Reshaping a nanobody against a sulfur carrier protein

A glycine at the very tip of the chain is the hallmark of the molybdopterin synthase sulfur carrier subunit, since it holds the sulfur used to build the molybdenum cofactor. The target here was the Arenicella protein, and the binder was a nanobody. All structures and effects were computed, with each verdict coming from a model's rating of the interface rather than from an experiment.

Target sequence: MIKVRLFAHLRELAGTDTLEIPIGVMRTTGDLLDGLTPYAPSALIEALDDQSAMISVDQRYAGWEAPLHDGAEVGILPPVSGG

Starting nanobody: DVQLVESGGGLVQPGGSLRLSCAASGRTFSIVLTGWFRQAPGKAREFVVAIDKDGSTLDAVSLEGRFTISRDNAKNTVYLQINSLRPEDTAVYYCASWVDDDDSDDGGLYLDDYWGQGTLVTVSS

Predicted starting complex, target first:
Amino acid sequence: MIKVRLFAHLRELAGTDTLEIPIGVMRTTGDLLDGLTPYAPSALIEALDDQSAMISVDQRYAGWEAPLHDGAEVGILPPVSGG
Amino acid sequence: DVQLVESGGGLVQPGGSLRLSCAASGRTFSIVLTGWFRQAPGKAREFVVAIDKDGSTLDAVSLEGRFTISRDNAKNTVYLQINSLRPEDTAVYYCASWVDDDDSDDGGLYLDDYWGQGTLVTVSS
């Protein structure tokens, strides 16, 4: 299971501050959108689609190309503009 | 608009401590998230820690407990306490705030972010 913590307006898009999703075939943070799709509202998925959000794994800044492991805690923060 | 001013950087010895301040002015009631980032020479900007308007925190380097974020809402100031400083903590530290701007017609999917100019922390013996 992956625990996904959402911050700022992302919590409102998700309707919750935390999601728990099975790791399934996910291996990197780049797989998060596919893994979240069955468990999250489409508004959240659309906000994350361009991978501009900042991603942490186990409280470390990771970006969208970082390894995921079973039991990881993923944090999703709003994107940095221009960046 | 929001203006952010960092202060508190300087030269310290390994094992020392610093407290950085991020003072916000302007439309501070619209801030929904404030965070600290750092950038060492030749490296990408690294997320350090953030605190949202509800007081929830996310600490990117908190595994060792050396970085603590706090906020004084009355003063619109966010602090970063750095303890047990190490040479690898040498960087320019930036604060950033994300603002929910009522002028936006994008439905709130993206927030405007504002940055300070940074404060240099150098850890050297």

Numbering runs sequentially along each chain, without an antibody scheme. Substitutions were always in the nanobody, and each step was compared with the baseline, the best design up to that point.

The first step was Asp52Gln/Thr57Glu/Leu58Thr/Asp59His, in CDR2. Asp52 had formed a salt bridge with target Arg11, Thr57 a backbone hydrogen bond to target Arg5, and Leu58 had rested against the target's Phe7, Gln59 and Leu77. Asp59 only grazed target Gln59. The set was predicted to be deleterious, and no reliable complex emerged. Losing a charge pair and a hydrophobic contact together could explain this.

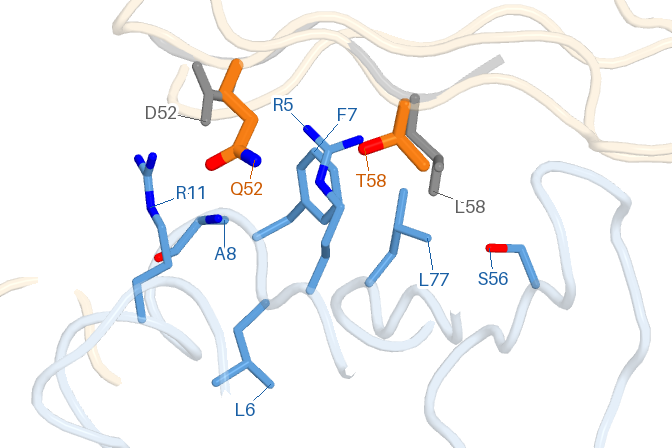
Leu58Thr and Asp52Gln overlaid on the earlier pose near target Phe7, Arg11 and Leu77, with old side chains gray, new ones orange and target residues blue. Here and below, any dashes link polar atoms that lie close in one sampled model; only those that persist from model to model count as bonds in the text.

Asp54Trp/Ser56Arg/Asp59Leu changed the same loop. Asp54 had also paired with target Arg11, while the nanobody's Ser56 brushed the target's Arg5, Phe7 and Arg11. Predicted binding was reduced, and the pose was uncertain. Removing an acid and adding a base beside the target's arginines probably made a poor electrostatic match.

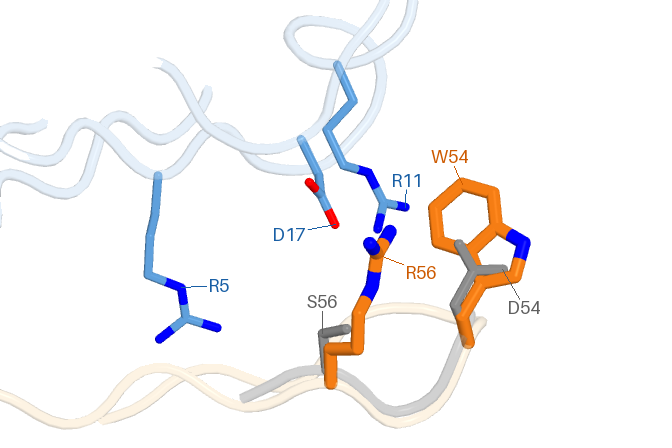
Ser56Arg and Asp54Trp overlaid on the earlier pose, with target Arg5, Arg11 and Asp17.

Leu58Phe/Trp98Phe altered the leucine beside target Phe7 and a CDR3 tryptophan. Trp98 had lain against the target's Met54, Pro78 and Val80 and hydrogen-bonded to the backbone of Pro79. The pair was computed to be unfavorable, with no dependable placement. Phenylalanine lacks tryptophan's hydrogen-bond donor and is bulkier than leucine, so either change could have been responsible.

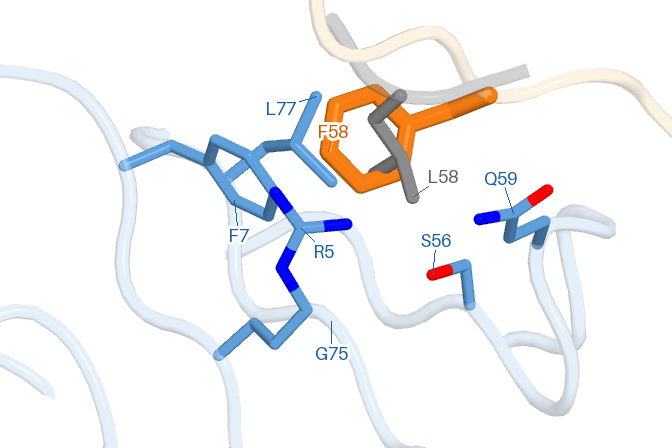
Leu58Phe with target Phe7, Gln59 and Leu77.

Trp98Ile/Asp100Val replaced that tryptophan along with a CDR3 aspartate that had no consistent partner. The variant was inferior by the score and could not be docked with confidence. Suspicion fell mainly on the loss of the broad indole ring.

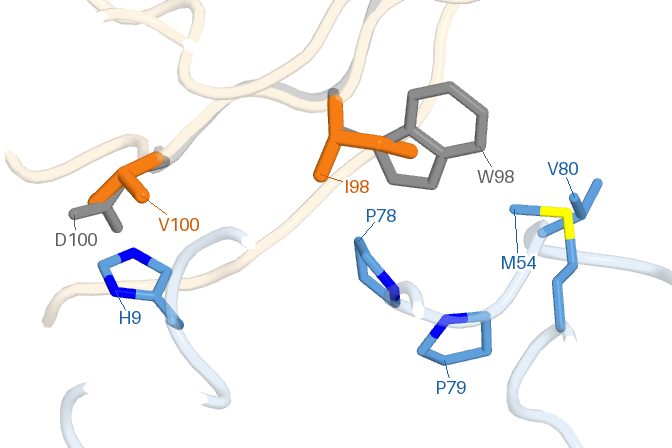
Trp98Ile and Asp100Val overlaid on the earlier pose, with target His9, Met54, Pro78 and Val80.

Val32Gln/Leu58Val/Leu111Thr/Asp113Thr spanned the CDRs. Val32 had touched target Ala8, Leu58 target Phe7, Gln59 and Leu77, and Leu111 target His9 and Pro78. Asp113 had met target Val80 and hydrogen-bonded to Ser81. The combination was predicted to improve binding and became the baseline. Gln32 stayed on Ala8, Val58 contacted the target's Phe7, Ser56 and Leu77, and nanobody Leu33 reached Phe7. Thr111 hydrogen-bonded to His9, and Thr113 to Ser81. Small hydroxyl side chains may have suited these polar partners, although no substitution could be credited individually.

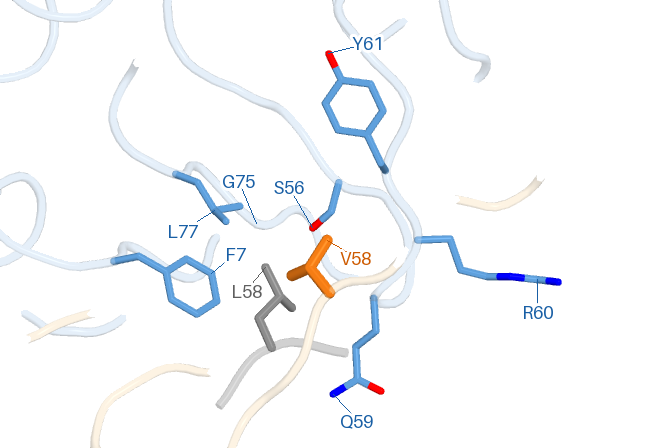
Leu58Val with target Phe7, Ser56 and Leu77.

Trp98Leu then tested the tryptophan over target Met54, Pro78 and Val80 by itself. It was predicted to impair binding. Leu98 retained only Pro78 and made no backbone hydrogen bond, while nanobody Leu33 and Thr111 also lost interactions. Leucine was apparently too small to span this patch.

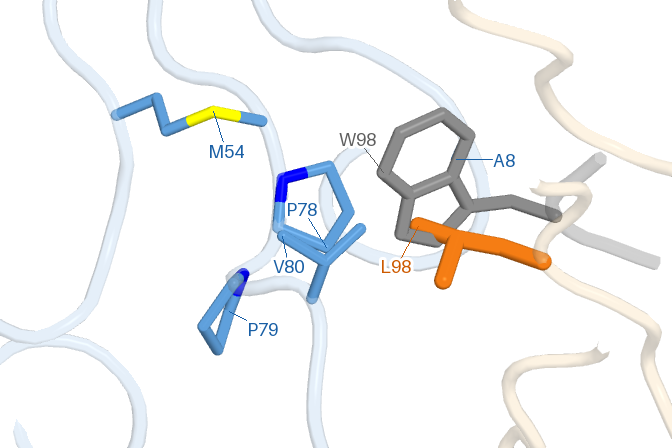
Trp98Leu with target Met54, Pro78, Pro79 and Val80.

Asp100Ala trimmed a side chain that only skimmed target His9. It was predicted to be neutral and was not kept. Ala100 had no regular partner, suggesting that the aspartate had contributed little here.

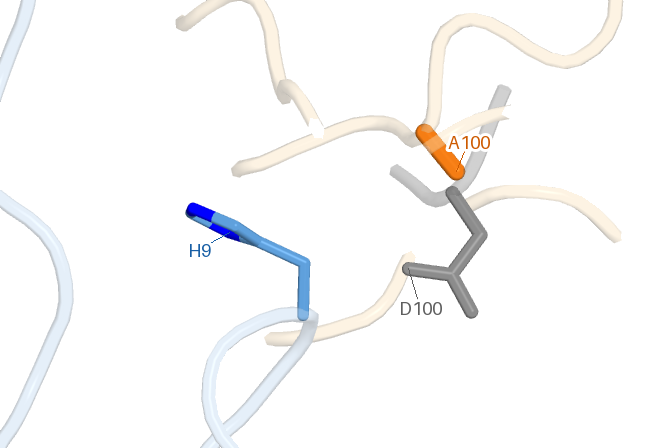
Asp100Ala with target His9.

Next came Leu33Trp/Leu109Tyr/Thr111Tyr/Thr113Ala. Leu33, in CDR1, had nestled against the target's Phe7, Leu77 and Pro78, and Leu109 against Glu12, while the threonines bonded to His9 and Ser81. Predicted binding was sharply reduced, and no credible pose remained. The large rings may have crowded the interface just as the threonine hydrogen bonds were removed.

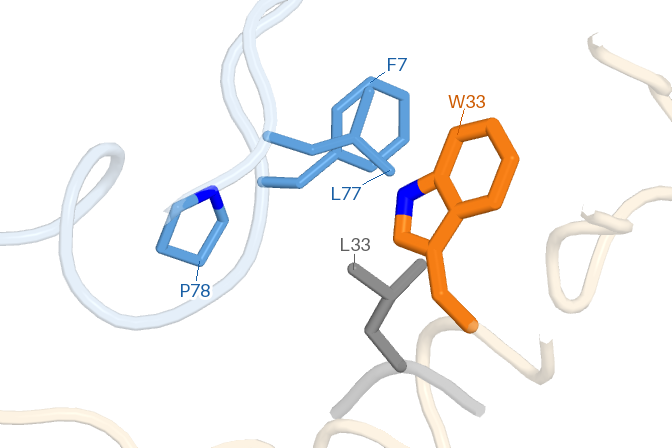
Leu33Trp with target Phe7, Leu77 and Pro78.

Ala50Gly/Ser56Tyr changed CDR2 residues with only glancing contacts, Ala50 with target Leu77 and Ser56 with target Arg5 and Phe7. The pair was predicted to be beneficial and was carried forward. Gly50 had no stable contact, but Tyr56 lay against the target's Arg5, Phe7, Gln59 and Glu73 and hydrogen-bonded to Glu73. Covering this strand surface with a ring probably outweighed the losses elsewhere, including Trp98's bond to target Pro79.

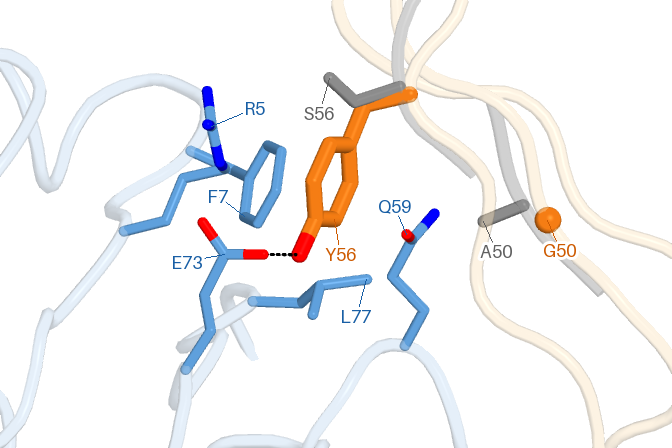
Ser56Tyr and Ala50Gly with target Arg5, Phe7, Gln59, Glu73 and Leu77.

Val58Leu restored the original residue where valine now touched the target's Ser56, Arg60 and Tyr61. The reversion was computed to be unfavorable. Leu58 contacted target Gln59 and Leu77 instead, and Thr111 lost a bond to the backbone of target His9. The shorter, β-branched valine seemed to fit better alongside the target strand.

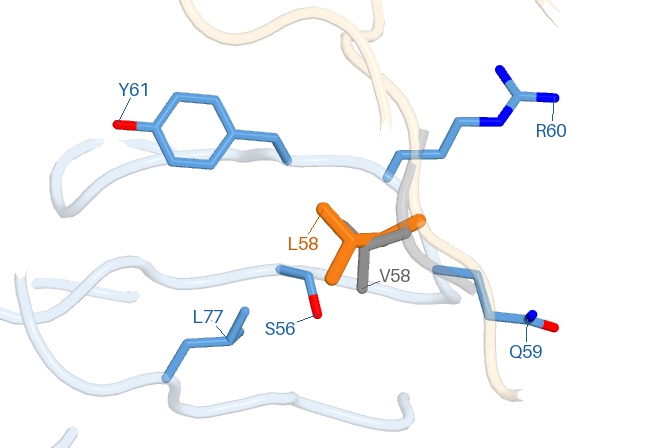
Val58Leu with target Ser56, Gln59, Arg60, Tyr61 and Leu77.

Tyr56Trp enlarged the ring that covered target Arg5, Phe7 and Gln59 and bonded to Glu73. This variant was superior by the score and became the baseline. Trp56 gave up the Glu73 bond but reached target Leu77, and Val58 added a contact with target Gln59. Wider nonpolar coverage appeared to matter more than the hydroxyl.

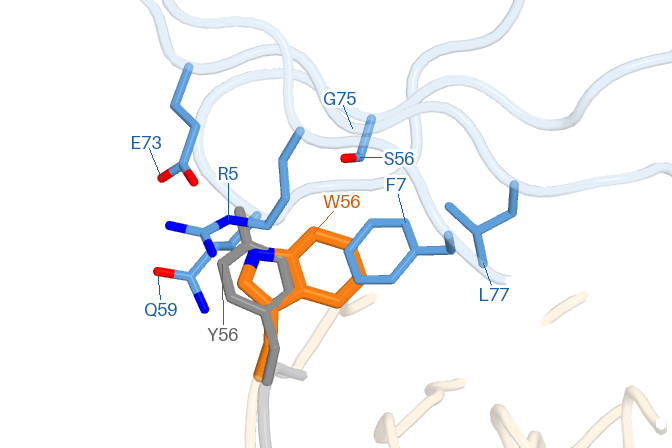
Tyr56Trp with target Arg5, Phe7, Gln59, Glu73 and Leu77.

Trp56Ser/Val58Phe/Gly107Asp/Leu109Pro replaced that tryptophan and the valine lying along target Gln59, Arg60 and Tyr61. Gly107 and Leu109 had only lightly touched target Glu12 and His9, respectively. The set was predicted to be strongly deleterious. The new Ser56 merely hydrogen-bonded to target Arg5, Phe58 met only target Phe7, and the Asp52 salt bridge to target Arg11 disappeared. Disrupted CDR2 packing was the likeliest cause.

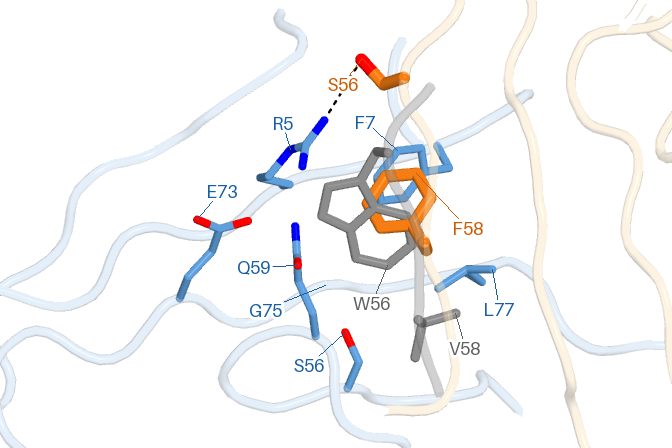
Val58Phe and Trp56Ser with target Arg5, Phe7, Gln59 and Leu77.

Trp56Ala/Thr111Val paired the CDR2 ring with a threonine that touched target Ala8 and Pro78 and bonded to both the side chain and backbone of His9. It was predicted to impair binding severely, leaving no trustworthy pose. Valine has threonine's shape without its hydroxyl, but the missing tryptophan alone might have explained the result.

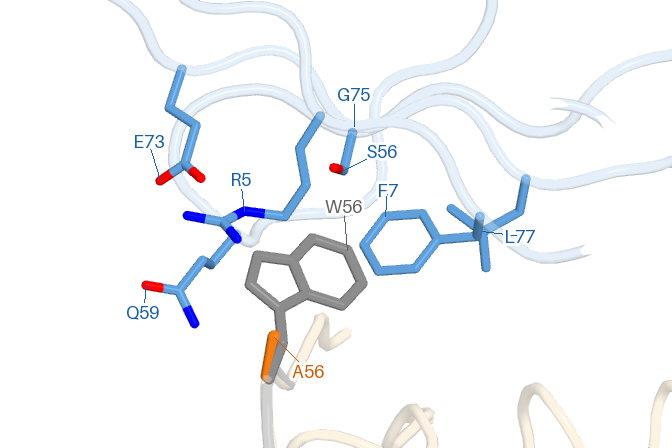
Trp56Ala overlaid on the earlier pose, with target Arg5, Phe7, Gln59 and Leu77.

In Thr57Tyr/Trp98Tyr/Asp106Lys/Tyr110Leu, Thr57 had bonded through its backbone to target Gln59, and Trp98 had covered target Met54, Pro78 and Val80. Asp106 had no steady partner, and Tyr110 grazed target His9. The variant was far inferior by the score. Tyr57 kept the backbone bond, and Tyr98 bonded to the target backbone from Pro78 to Val80 but left Met54. Thr111 lost its backbone bonds with target His9. The added hydrogen bonds seemingly failed to offset these losses, though the cause was not isolated.

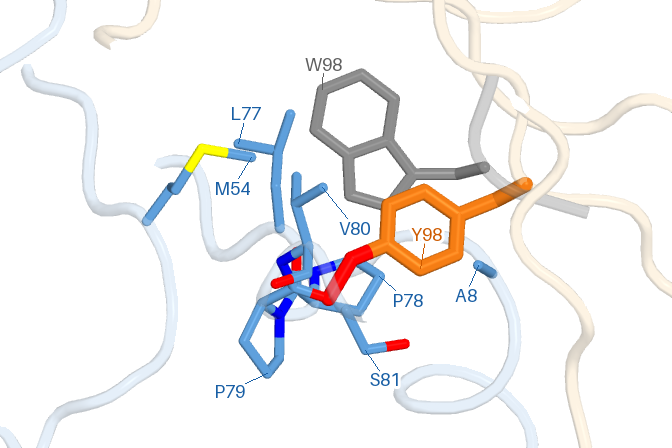
Trp98Tyr with target Met54, Pro78, Pro79 and Val80.

Gly50Ala/Asp59Val/Gly108Ser changed glycines without lasting contacts and an aspartate whose backbone paired with that of target Gln59 and Tyr61. Predicted binding was improved, and the set was adopted. Val59 preserved the pairing, while Ala50 and Ser108 stayed clear of the target. Trp56 gained a hydrogen bond to target Glu73, and framework Glu64 a salt bridge with target Arg60. Valine's preference for strands, or the greater rigidity that comes from replacing glycine, may have helped indirectly.

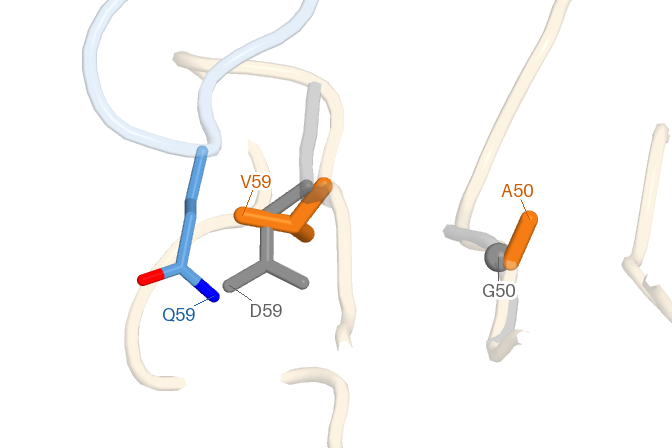
Asp59Val and Gly50Ala with target Gln59.

Leu109Phe enlarged a CDR3 residue resting on target Glu12. Predicted binding was essentially unchanged, so leucine stayed. Phe109 also reached target His9, but nanobody Asp100 came near the like-charged Glu12, which may have cancelled any gain.

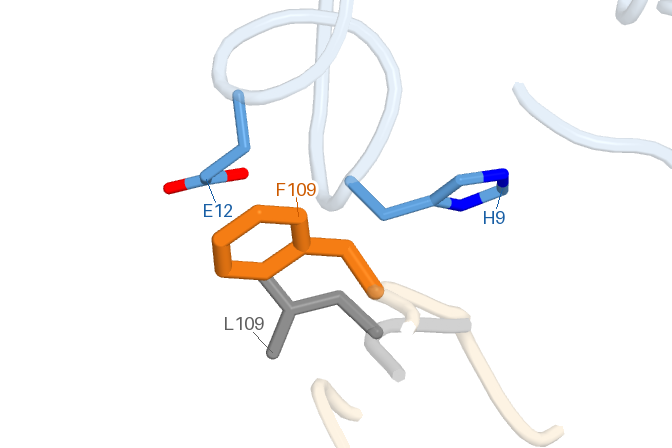
Leu109Phe with target His9 and Glu12.

The best design carried Val32Gln/Ser56Trp/Leu58Val/Asp59Val/Gly108Ser/Leu111Thr/Asp113Thr. It was far superior to the starting nanobody by the score, with a confidently modelled interface.

Final nanobody: DVQLVESGGGLVQPGGSLRLSCAASGRTFSIQLTGWFRQAPGKAREFVVAIDKDGWTVVAVSLEGRFTISRDNAKNTVYLQINSLRPEDTAVYYCASWVDDDDSDDGSLYTDTYWGQGTLVTVSS

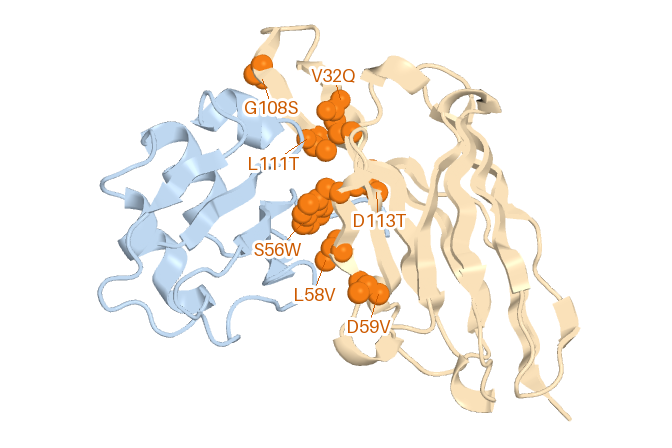
The final complex, with the target pale blue, the nanobody pale orange and side chains that differ from the start as orange spheres.

Against this target, the predictions favored tryptophan at nanobody position 56, over the target's Arg5, Phe7, Gln59 and Leu77, and at position 98, over Met54, Pro78 and Val80. They also preferred valine to leucine at 58, beside a CDR2 backbone paired with the target's Gln59 and Tyr61. Each of these side-chain preferences rested on a single-substitution comparison.

With less direct support, they favored threonines at 111 and 113 facing target His9 and Ser81, and acids at 52 and 64 opposite target Arg11 and Arg60. Framework Phe37, Phe47 and Trp115 added aromatic contacts around the target's Met54 and C-terminal tail, but were never varied. Positions 100 and 109 tolerated some change. The predictions argued against shrinking either substituted tryptophan position, putting bulky rings at 33, 58 or 111, and making CDR2 more positive near the target's arginines.